# Designing a minibinder against a ubiquinone biosynthesis protein

The target was a ubiquinone biosynthesis protein from Saprolegniaceae, or possibly one domain of it. Its site combined helices and loops, with nonpolar side chains alongside charged ones.

Target sequence: MNWLERGCVRVAPAFQRPAAKSCLVSSMLRQGHLSHAASVHLLGAQQSTATPLLEELSATERKNHAVLEEFTKNSSAYRFRPSLLQPFAAVASATFGTVLRTLSPTTSQSYAAGVKLAIADYYNDQIREIYAELDNAPEAAPLKELFKSLRDAELDDIERIFPSIEDAKADQTVQYARQATMLVLSPSQTL

Starting 64-residue minibinder: GPMDVIPLLIAMLQAYKDGDTEGLERTRRAFLDYADNTDNPGLRAISRFNASFIAQLLEAMRRS

Predicted starting complex, target first:
């Protein structure tokens, strides 16, 4: 059996048109892709009079979103479908980013760090799952390298906001954003 | 207002569920039309992003 097709039967029945078939790798890519799209619109909405830092934080998400799109276009081993949640998440994230902007620039930056930390956690979890389920498969190496690079880009950005990852984890706004992001993105495994 | 795009999101979901590629194309154009006629820069950007998303969705369906 092709390991790339493992998990394809976990698609929710209500969305079982031809693009509804999903597998482990497609689900990993779909949730990562959604996370970057949501972050682009959240950070974009915060930005209109923002510091150069917020612009750079948003640029990372835009780049990572595009990297995933190019990876999926160049892979013939599996059909990728972007998450159906993506347009809804874009609207919600932009709305919430506008609210965060009116509250405090410091709150906006801490929230951005929490979103990025959730994305890094997500990629760490997926790397662990690849090792557990796909260890020694030659097809797994490009996925691990991709996810490590996407994770590391997020961690680097967090360290531009906080002196260390440990300091970011101690921040209350970071933790709220981290948990909220994980909760909102989990339905994308099937949608 | 900012809620004007919700009916388009619902139309997109329904067309996708039904395999209605013509309906998806109509919805993509509707997002572009909304972007062209709104004076809100945020809604313009979101609407263009969503039109691009529907193009990706259509491409994925063609490859199936």
């Amino acid at each position: 059996m092709n390991w790339l097709e493992r998990g394809c039967v976990r698609v929710a029945p209500a969305f079982q048109r031809p693009a509804a078939k999903s597998c482990l790798v497609s689900s990993m890519l779909r949730q990562g892709h959604l996370s970057h799209a949501a972050s682009v619109h959240l950070l974009g909405a915060q930005q209109s009079t923002a510091t150069p830092l917020l612009e750079e934080l948003s640029a990372t998400e835009r780049k990572n979103h595009a990297v995933l799109e190019e990876f999926t276009k160049n892979s013939s081993a599996y059909r990728f479908r972007p998450s159906l949640l993506q347009p809804f998440a874009a609207v919600a994230s932009a709305t919430f980013g506008t609210v965060l902007r009116t509250l405090s620039p410091t709150t906006s930056q801490s929230y951005a760090a929490g979103v990025k930390l959730a994305i890094a956690d997500y990629y760490n979890d997926q790397i662990r799952e690849i090792y557990a389920e796909l260890d020694n498969a030659p097809e797994a190496a490009p996925l691990k390298e991709l996810f490590k690079s996407l994770r590391d880009a997020e961690l680097d950005d967090i360290e531009r906001i906080f002196p260390s990852i440990e300091d970011a984890k101690a921040d209350q706004t970071v933790q709220y954003a981290r948990q909220a992001t994980m909760l909102v993105l989990s339905p994308s495994q099937t949608l | 207002g900012p809620m004007d795009v919700i009916p388009l999101l619902i139309a997109m979901l329904q067309a996708y569920k039904d395999g209605d590629t013509e309906g998806l194309e109509r919805t993509r154009r509707a997002f572009l039309d909304y972007a062209d006629n709104t004076d809100n820069p945020g809604l313009r950007a979101i609407s263009r992003f969503n039109a691009s998303f529907i193009a990706q969705l259509l491409e994925a369906m063609r490859r199936s």

At the outset, binder helix 1 lay against target Leu84, Pro87 and Phe88, while helix 3 ran along the target from Pro82 to Ala94 and also reached Ala37, His41, His65 and Glu69. All structures and binding effects described here were computed, not measured. Each variant was compared with the baseline, the best design up to that point.

1. Phe53→Met changed a helix 3 residue whose ring rested on target Pro82, Ser83, Gln86 and Pro87. Predicted affinity was lower. No reliable bound arrangement emerged, which suggested that this patch favored a broad, rigid ring over a flexible chain.

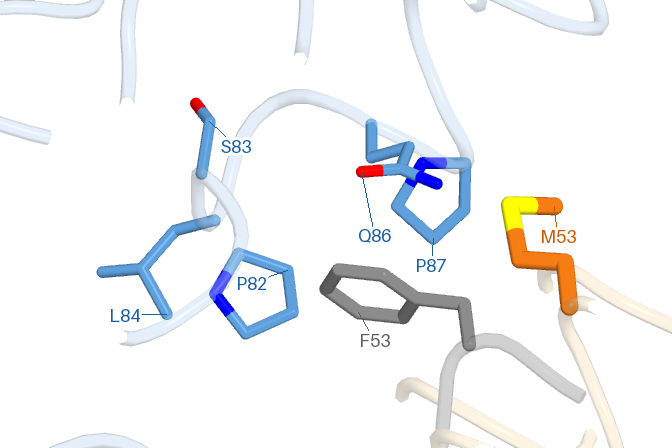
Phe53→Met near target Pro82, Gln86 and Pro87, with the old side chain gray, the new one orange and target residues blue. These views use one predicted model apiece and draw its polar contacts as dashes; the text goes by what most predictions agree on, which may be fewer bonds.

2. Ser64→Glu altered the binder's C-terminal residue, which had no stable contact with the target. The variant was predicted to bind much more tightly and became the baseline. Glu64 lay against target Arg6. Its greater reach and negative charge probably suited this arginine-rich region, although no salt bridge appeared at this stage.

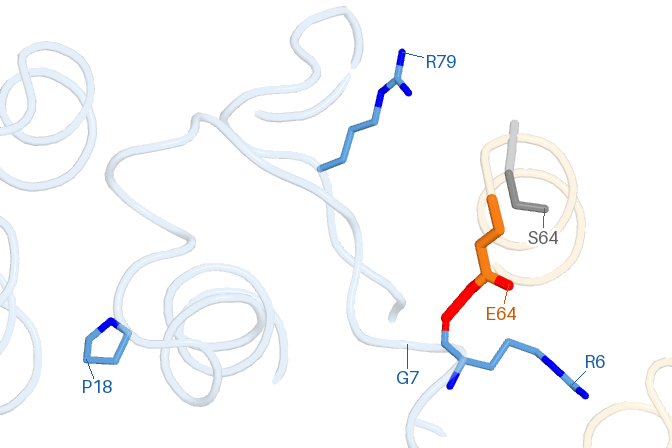
Ser64→Glu beside target Arg6, Gly7 and Arg79.

3. Ala60→Tyr enlarged a helix 3 side chain that touched target Arg81. Computed binding went up, and the mutation was kept. Tyr60 contacted target Trp3, Arg79, Phe80 and Arg81 and made hydrogen bonds with Arg79. Binder Tyr16 also reached target Leu4, while binder Lys17 met target Asn2 and formed a backbone hydrogen bond with Trp3. The ring likely helped by bridging separate stretches of the target.

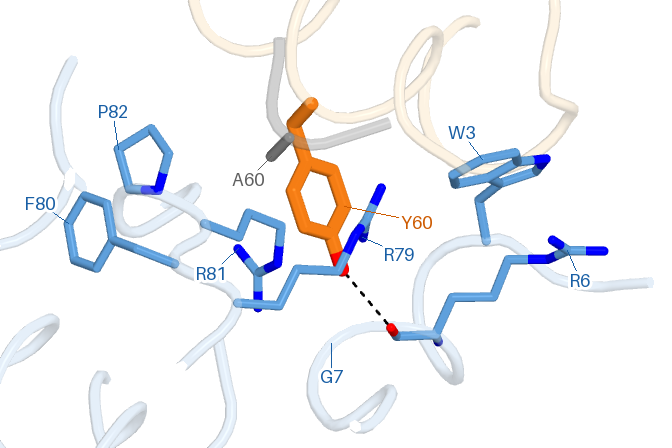
Ala60→Tyr among target Trp3, Arg79, Phe80 and Arg81.

4. Leu9→Glu put a charge in helix 1, where leucine had touched target Pro87 and Phe88. The mutation was predicted to stabilize the complex and was carried forward. Glu9 kept both partners. Binder Leu13 regained target Phe88, and binder Ile46 picked up His41 and Ala90, the latter lost by binder Phe49. Glutamate's own contacts did not explain the gain, which may have come from this repacking.

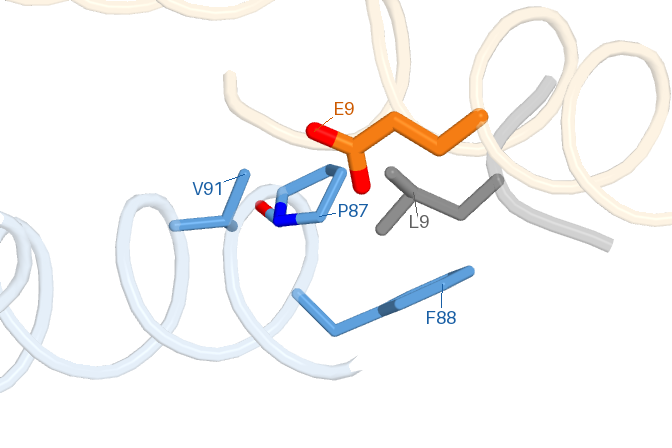
Leu9→Glu next to target Pro87, Phe88 and Val91.

5. Gln56→Glu replaced a helix 3 amide that hydrogen-bonded to target Glu69 and touched Pro82. The variant was expected to be a weaker binder. Glu56 stayed against both residues but lost the hydrogen bond, and its negative charge probably repelled that of Glu69.

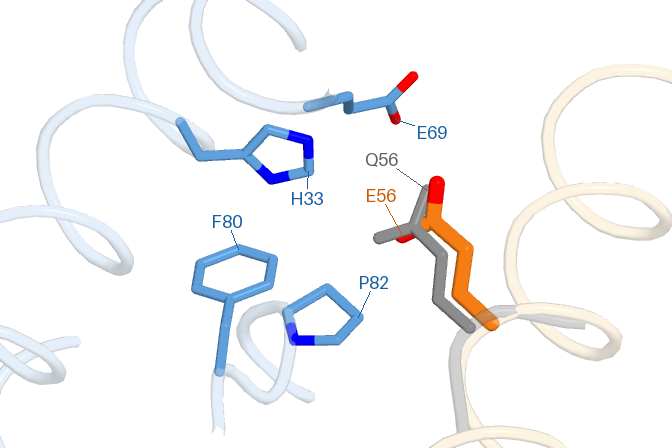
Gln56→Glu with target Glu69 and Pro82.

6. Leu57→Lys changed a helix 3 residue nestled against target Pro82 and Leu84. Computed binding went down. The binder adopted a different placement, in which Lys57 had no consistent partner. A charged group was probably a poor match for the nonpolar surface that leucine had covered.

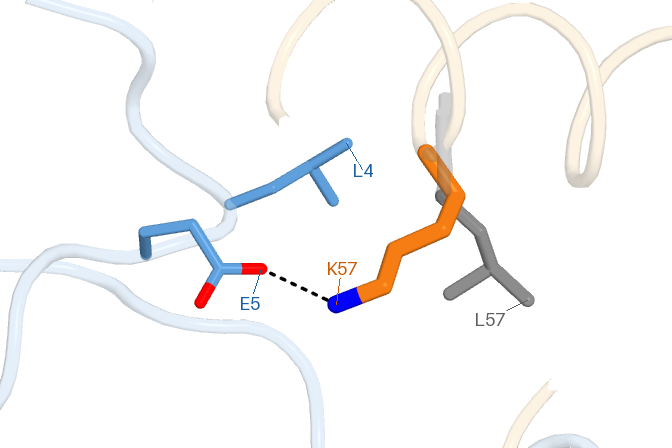
Leu57→Lys near target Leu4 and Glu5, with the old binder overlaid on the new pose.

7. Tyr60→Lys removed the residue that by then contacted target Trp3, Arg79, Phe80 and Arg81 and hydrogen-bonded to Arg79 and the Arg6 backbone. Predicted affinity was much lower, and the binder could not be placed with confidence. Lysine presumably sacrificed the ring's packing while bringing positive charge toward the arginines.

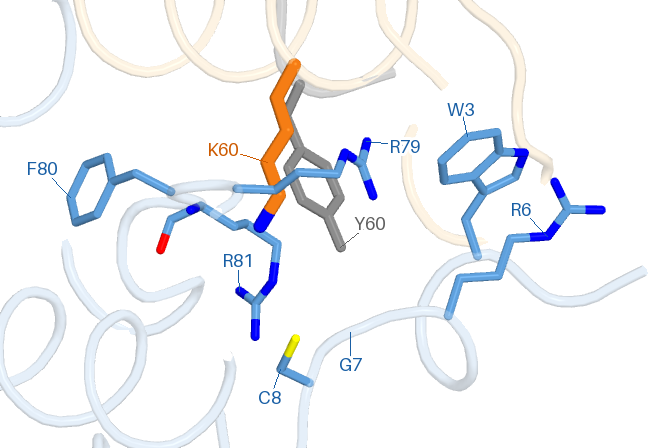
Tyr60→Lys overlaid on the earlier pose, among target Trp3, Arg6, Arg79 and Arg81.

8. Glu9→Trp introduced a large ring where glutamate met target Pro87 and Phe88. The variant was predicted to bind far more weakly. Trp9 kept those contacts and hydrogen-bonded to the backbone of target Leu84, and binder Val5 and Met12 gained Val91 and Leu84, respectively. However, binder Leu13 lost target Phe88, and binder Ile46 lost His41 and Ala90. The added bulk may have disturbed more valuable packing than it supplied.

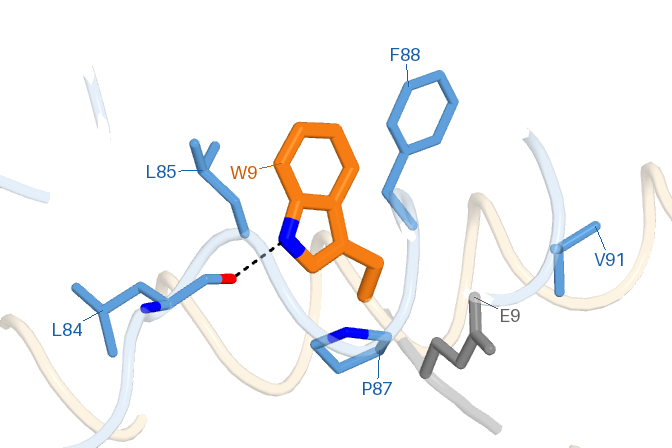
Glu9→Trp beside target Leu84, Pro87 and Phe88.

9. Arg63→His altered the end of helix 3, where arginine only grazed target Arg79. Computed binding was essentially unchanged, and the baseline stood. His63 was similarly peripheral. Binder Glu64 lost its packing against Arg79, apparently at little net cost.

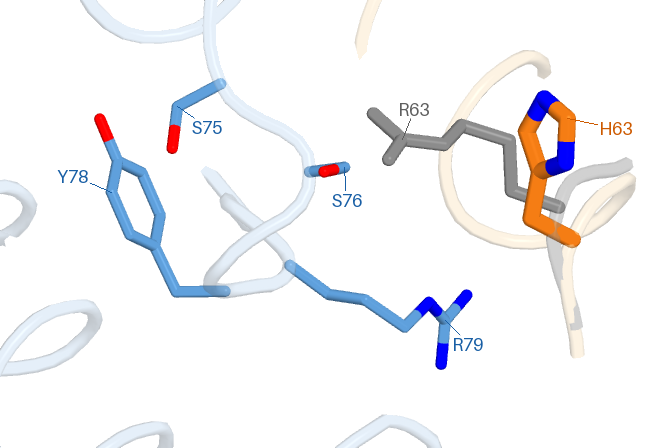
Arg63→His near target Tyr78 and Arg79.

10. Asn50→Phe replaced a small polar residue of helix 3 that sat against target Pro87. The mutation was predicted to destabilize the complex greatly. Phe50 touched Pro87 and Phe88, and binder Tyr16 reached target Arg81, but binder Glu9 and Met12 lost Pro87, and binder Ile46 lost His41. The ring probably crowded its neighbors away from the target.

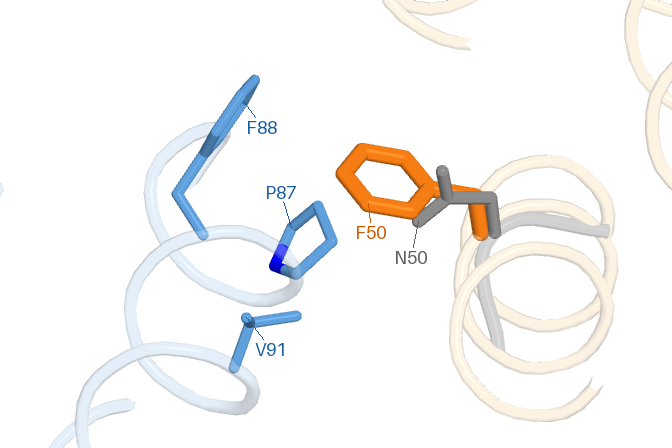
Asn50→Phe by target Pro87 and Phe88, with the old binder overlaid on the new pose.

11. Arg63→Tyr changed the helix 3 residue that brushed target Arg79. The variant was expected to be a much weaker binder and yielded no dependable model of the complex. With so little original contact, and with histidine tolerated here, the contacts offered no explanation.

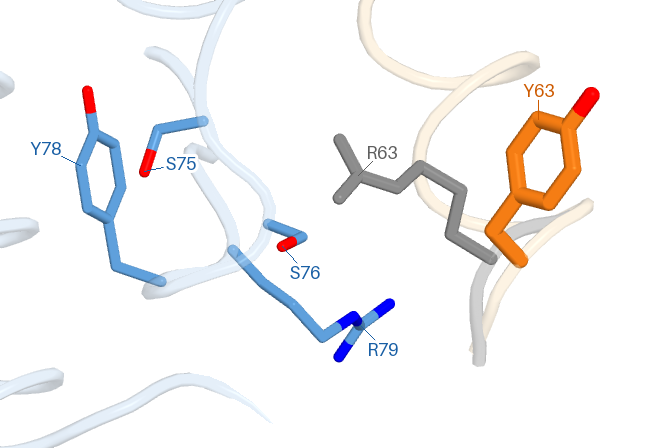
Arg63→Tyr overlaid on the earlier pose, near target Tyr78 and Arg79.

12. Tyr60→Pro replaced the ring spanning target Trp3 and the loop from Arg79 to Arg81. Computed binding went down sharply. Pro60 made no lasting target contact, and binder Glu64 lost its packing with Arg79. Besides lacking tyrosine's reach, proline cannot donate a backbone hydrogen bond and may have distorted helix 3.

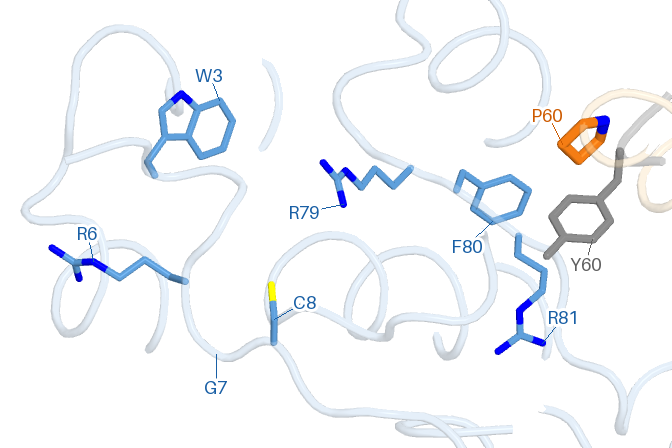
Tyr60→Pro among target Trp3, Arg79, Phe80 and Arg81.

13. Tyr16→Met changed a helix 1 residue that leaned on target Trp3, Leu4 and Leu84. Predicted affinity was far lower, and the binder's position became uncertain. Methionine, although hydrophobic, probably lacked the flat surface needed to cover this cluster.

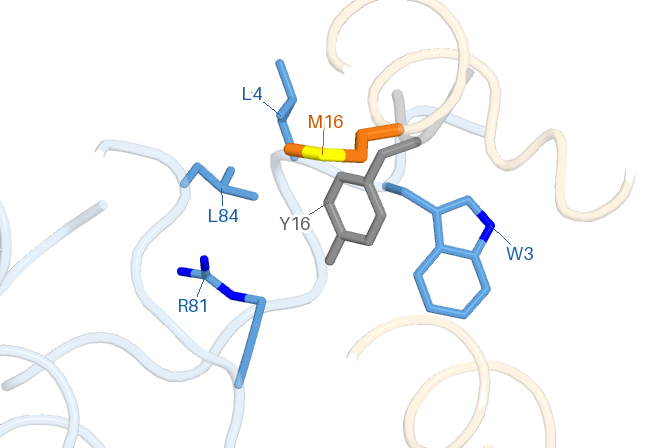
Tyr16→Met overlaid on the earlier pose, with target Trp3, Leu4 and Leu84.

14. Pro2→Ala altered the start of helix 1, in glancing contact with target Val91 and Thr95. Predicted affinity stayed about the same, and the mutation was not kept. Ala2 just reached Val91, suggesting that this edge position contributed little.

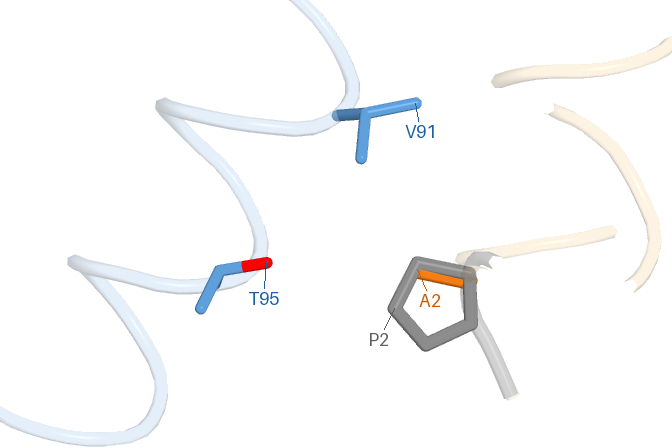
Pro2→Ala near target Val91 and Thr95.

15. Leu57→Glu put an acid where leucine covered target Pro82 and Leu84. The variant was predicted to bind much more weakly. The binder shifted, and Glu57 formed salt bridges with target Arg10 and Arg79. Meanwhile, binder Glu9, Tyr16 and Ile46 lost target Phe88, Leu84 and Ala90, respectively. Since either charge had moved the binder, nonpolar packing at position 57 likely helped hold it in place.

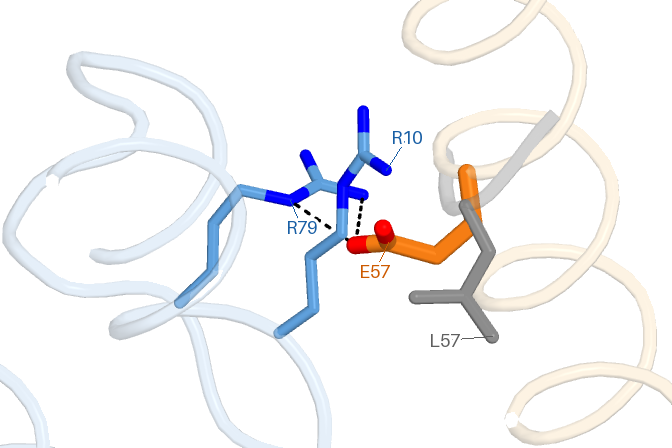
Leu57→Glu by target Arg10 and Arg79, with the old binder overlaid on the new pose.

16. Ile6→Tyr enlarged a helix 1 residue that touched target Val91. The variant was expected to be a weaker binder. Tyr6 retained Val91 and added Phe88, so the contacts alone did not account for the decline.

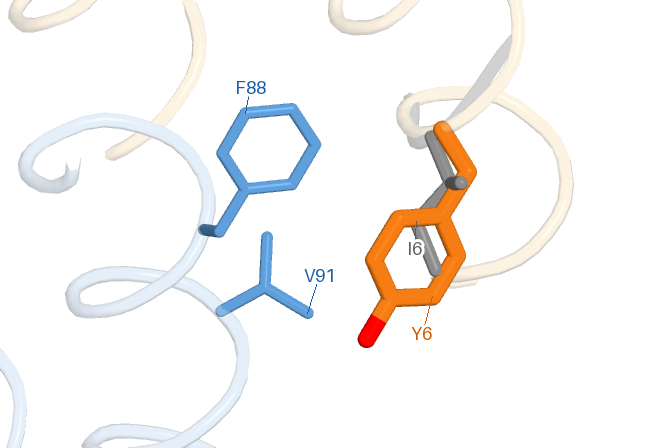
Ile6→Tyr beside target Phe88 and Val91.

17. Asp18→Asn neutralized a helix 1 residue that scarcely reached target Trp3. Computed binding held about level, and the baseline was retained. Asn18 made the same faint contact, so the charge probably mattered little.

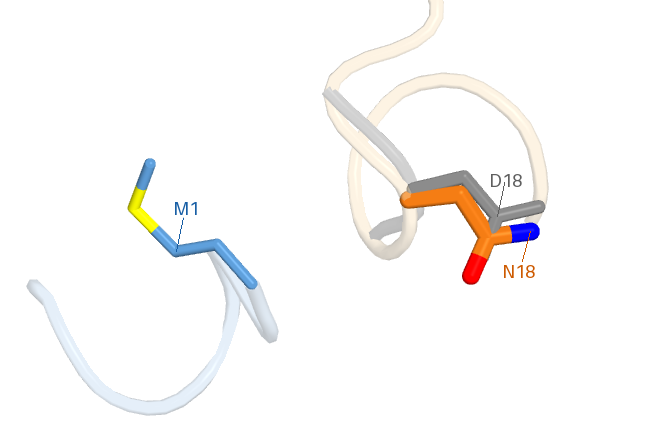
Asp18→Asn near target Met1.

The best design overall came from variant 4 and combined Ser64→Glu, Ala60→Tyr and Leu9→Glu. It was predicted to bind much more tightly than the starting design, with a confidently modelled interface.

Final sequence: GPMDVIPLEIAMLQAYKDGDTEGLERTRRAFLDYADNTDNPGLRAISRFNASFIAQLLEYMRRE

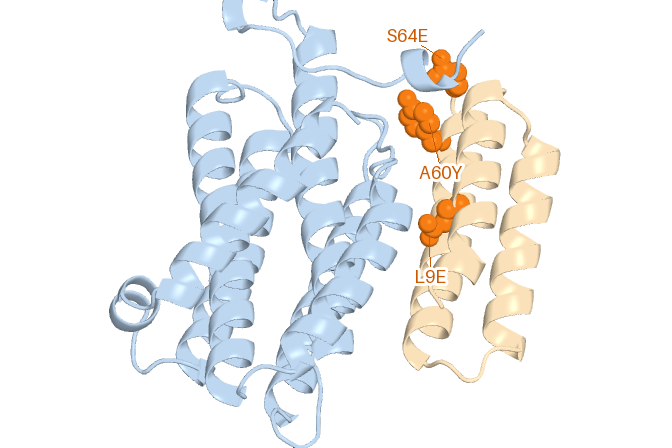
The final complex, with the target pale blue, the binder pale orange and the mutated side chains Glu9, Tyr60 and Glu64 as orange spheres.

The predictions favored aromatic rings at three binder positions: Tyr16 against target Trp3, Leu4 and Leu84; Phe53 along the stretch from Pro82 to Pro87; and Tyr60 between Trp3 and the Arg79 loop. They also favored nonpolar Leu57 over target Pro82 and Leu84, neutral Gln56 as a hydrogen-bond partner for target Glu69, and acidic Glu64, which in the final model touched target Trp3 and formed a salt bridge with Arg79. Binder Met12, Leu13, Ile46, Phe49 and Met61 supplied further nonpolar packing, but were never varied.

Around target Pro87, Phe88 and Val91, the predictions preferred binder Ile6, Glu9 and Asn50 to bulky aromatic replacements. They also argued against either charge at binder position 57, an acid at 56, methionine at 16 or 53, lysine or proline at 60, and tyrosine at 63. A new hydrogen bond or salt bridge did not raise predicted affinity when established packing was lost along with it.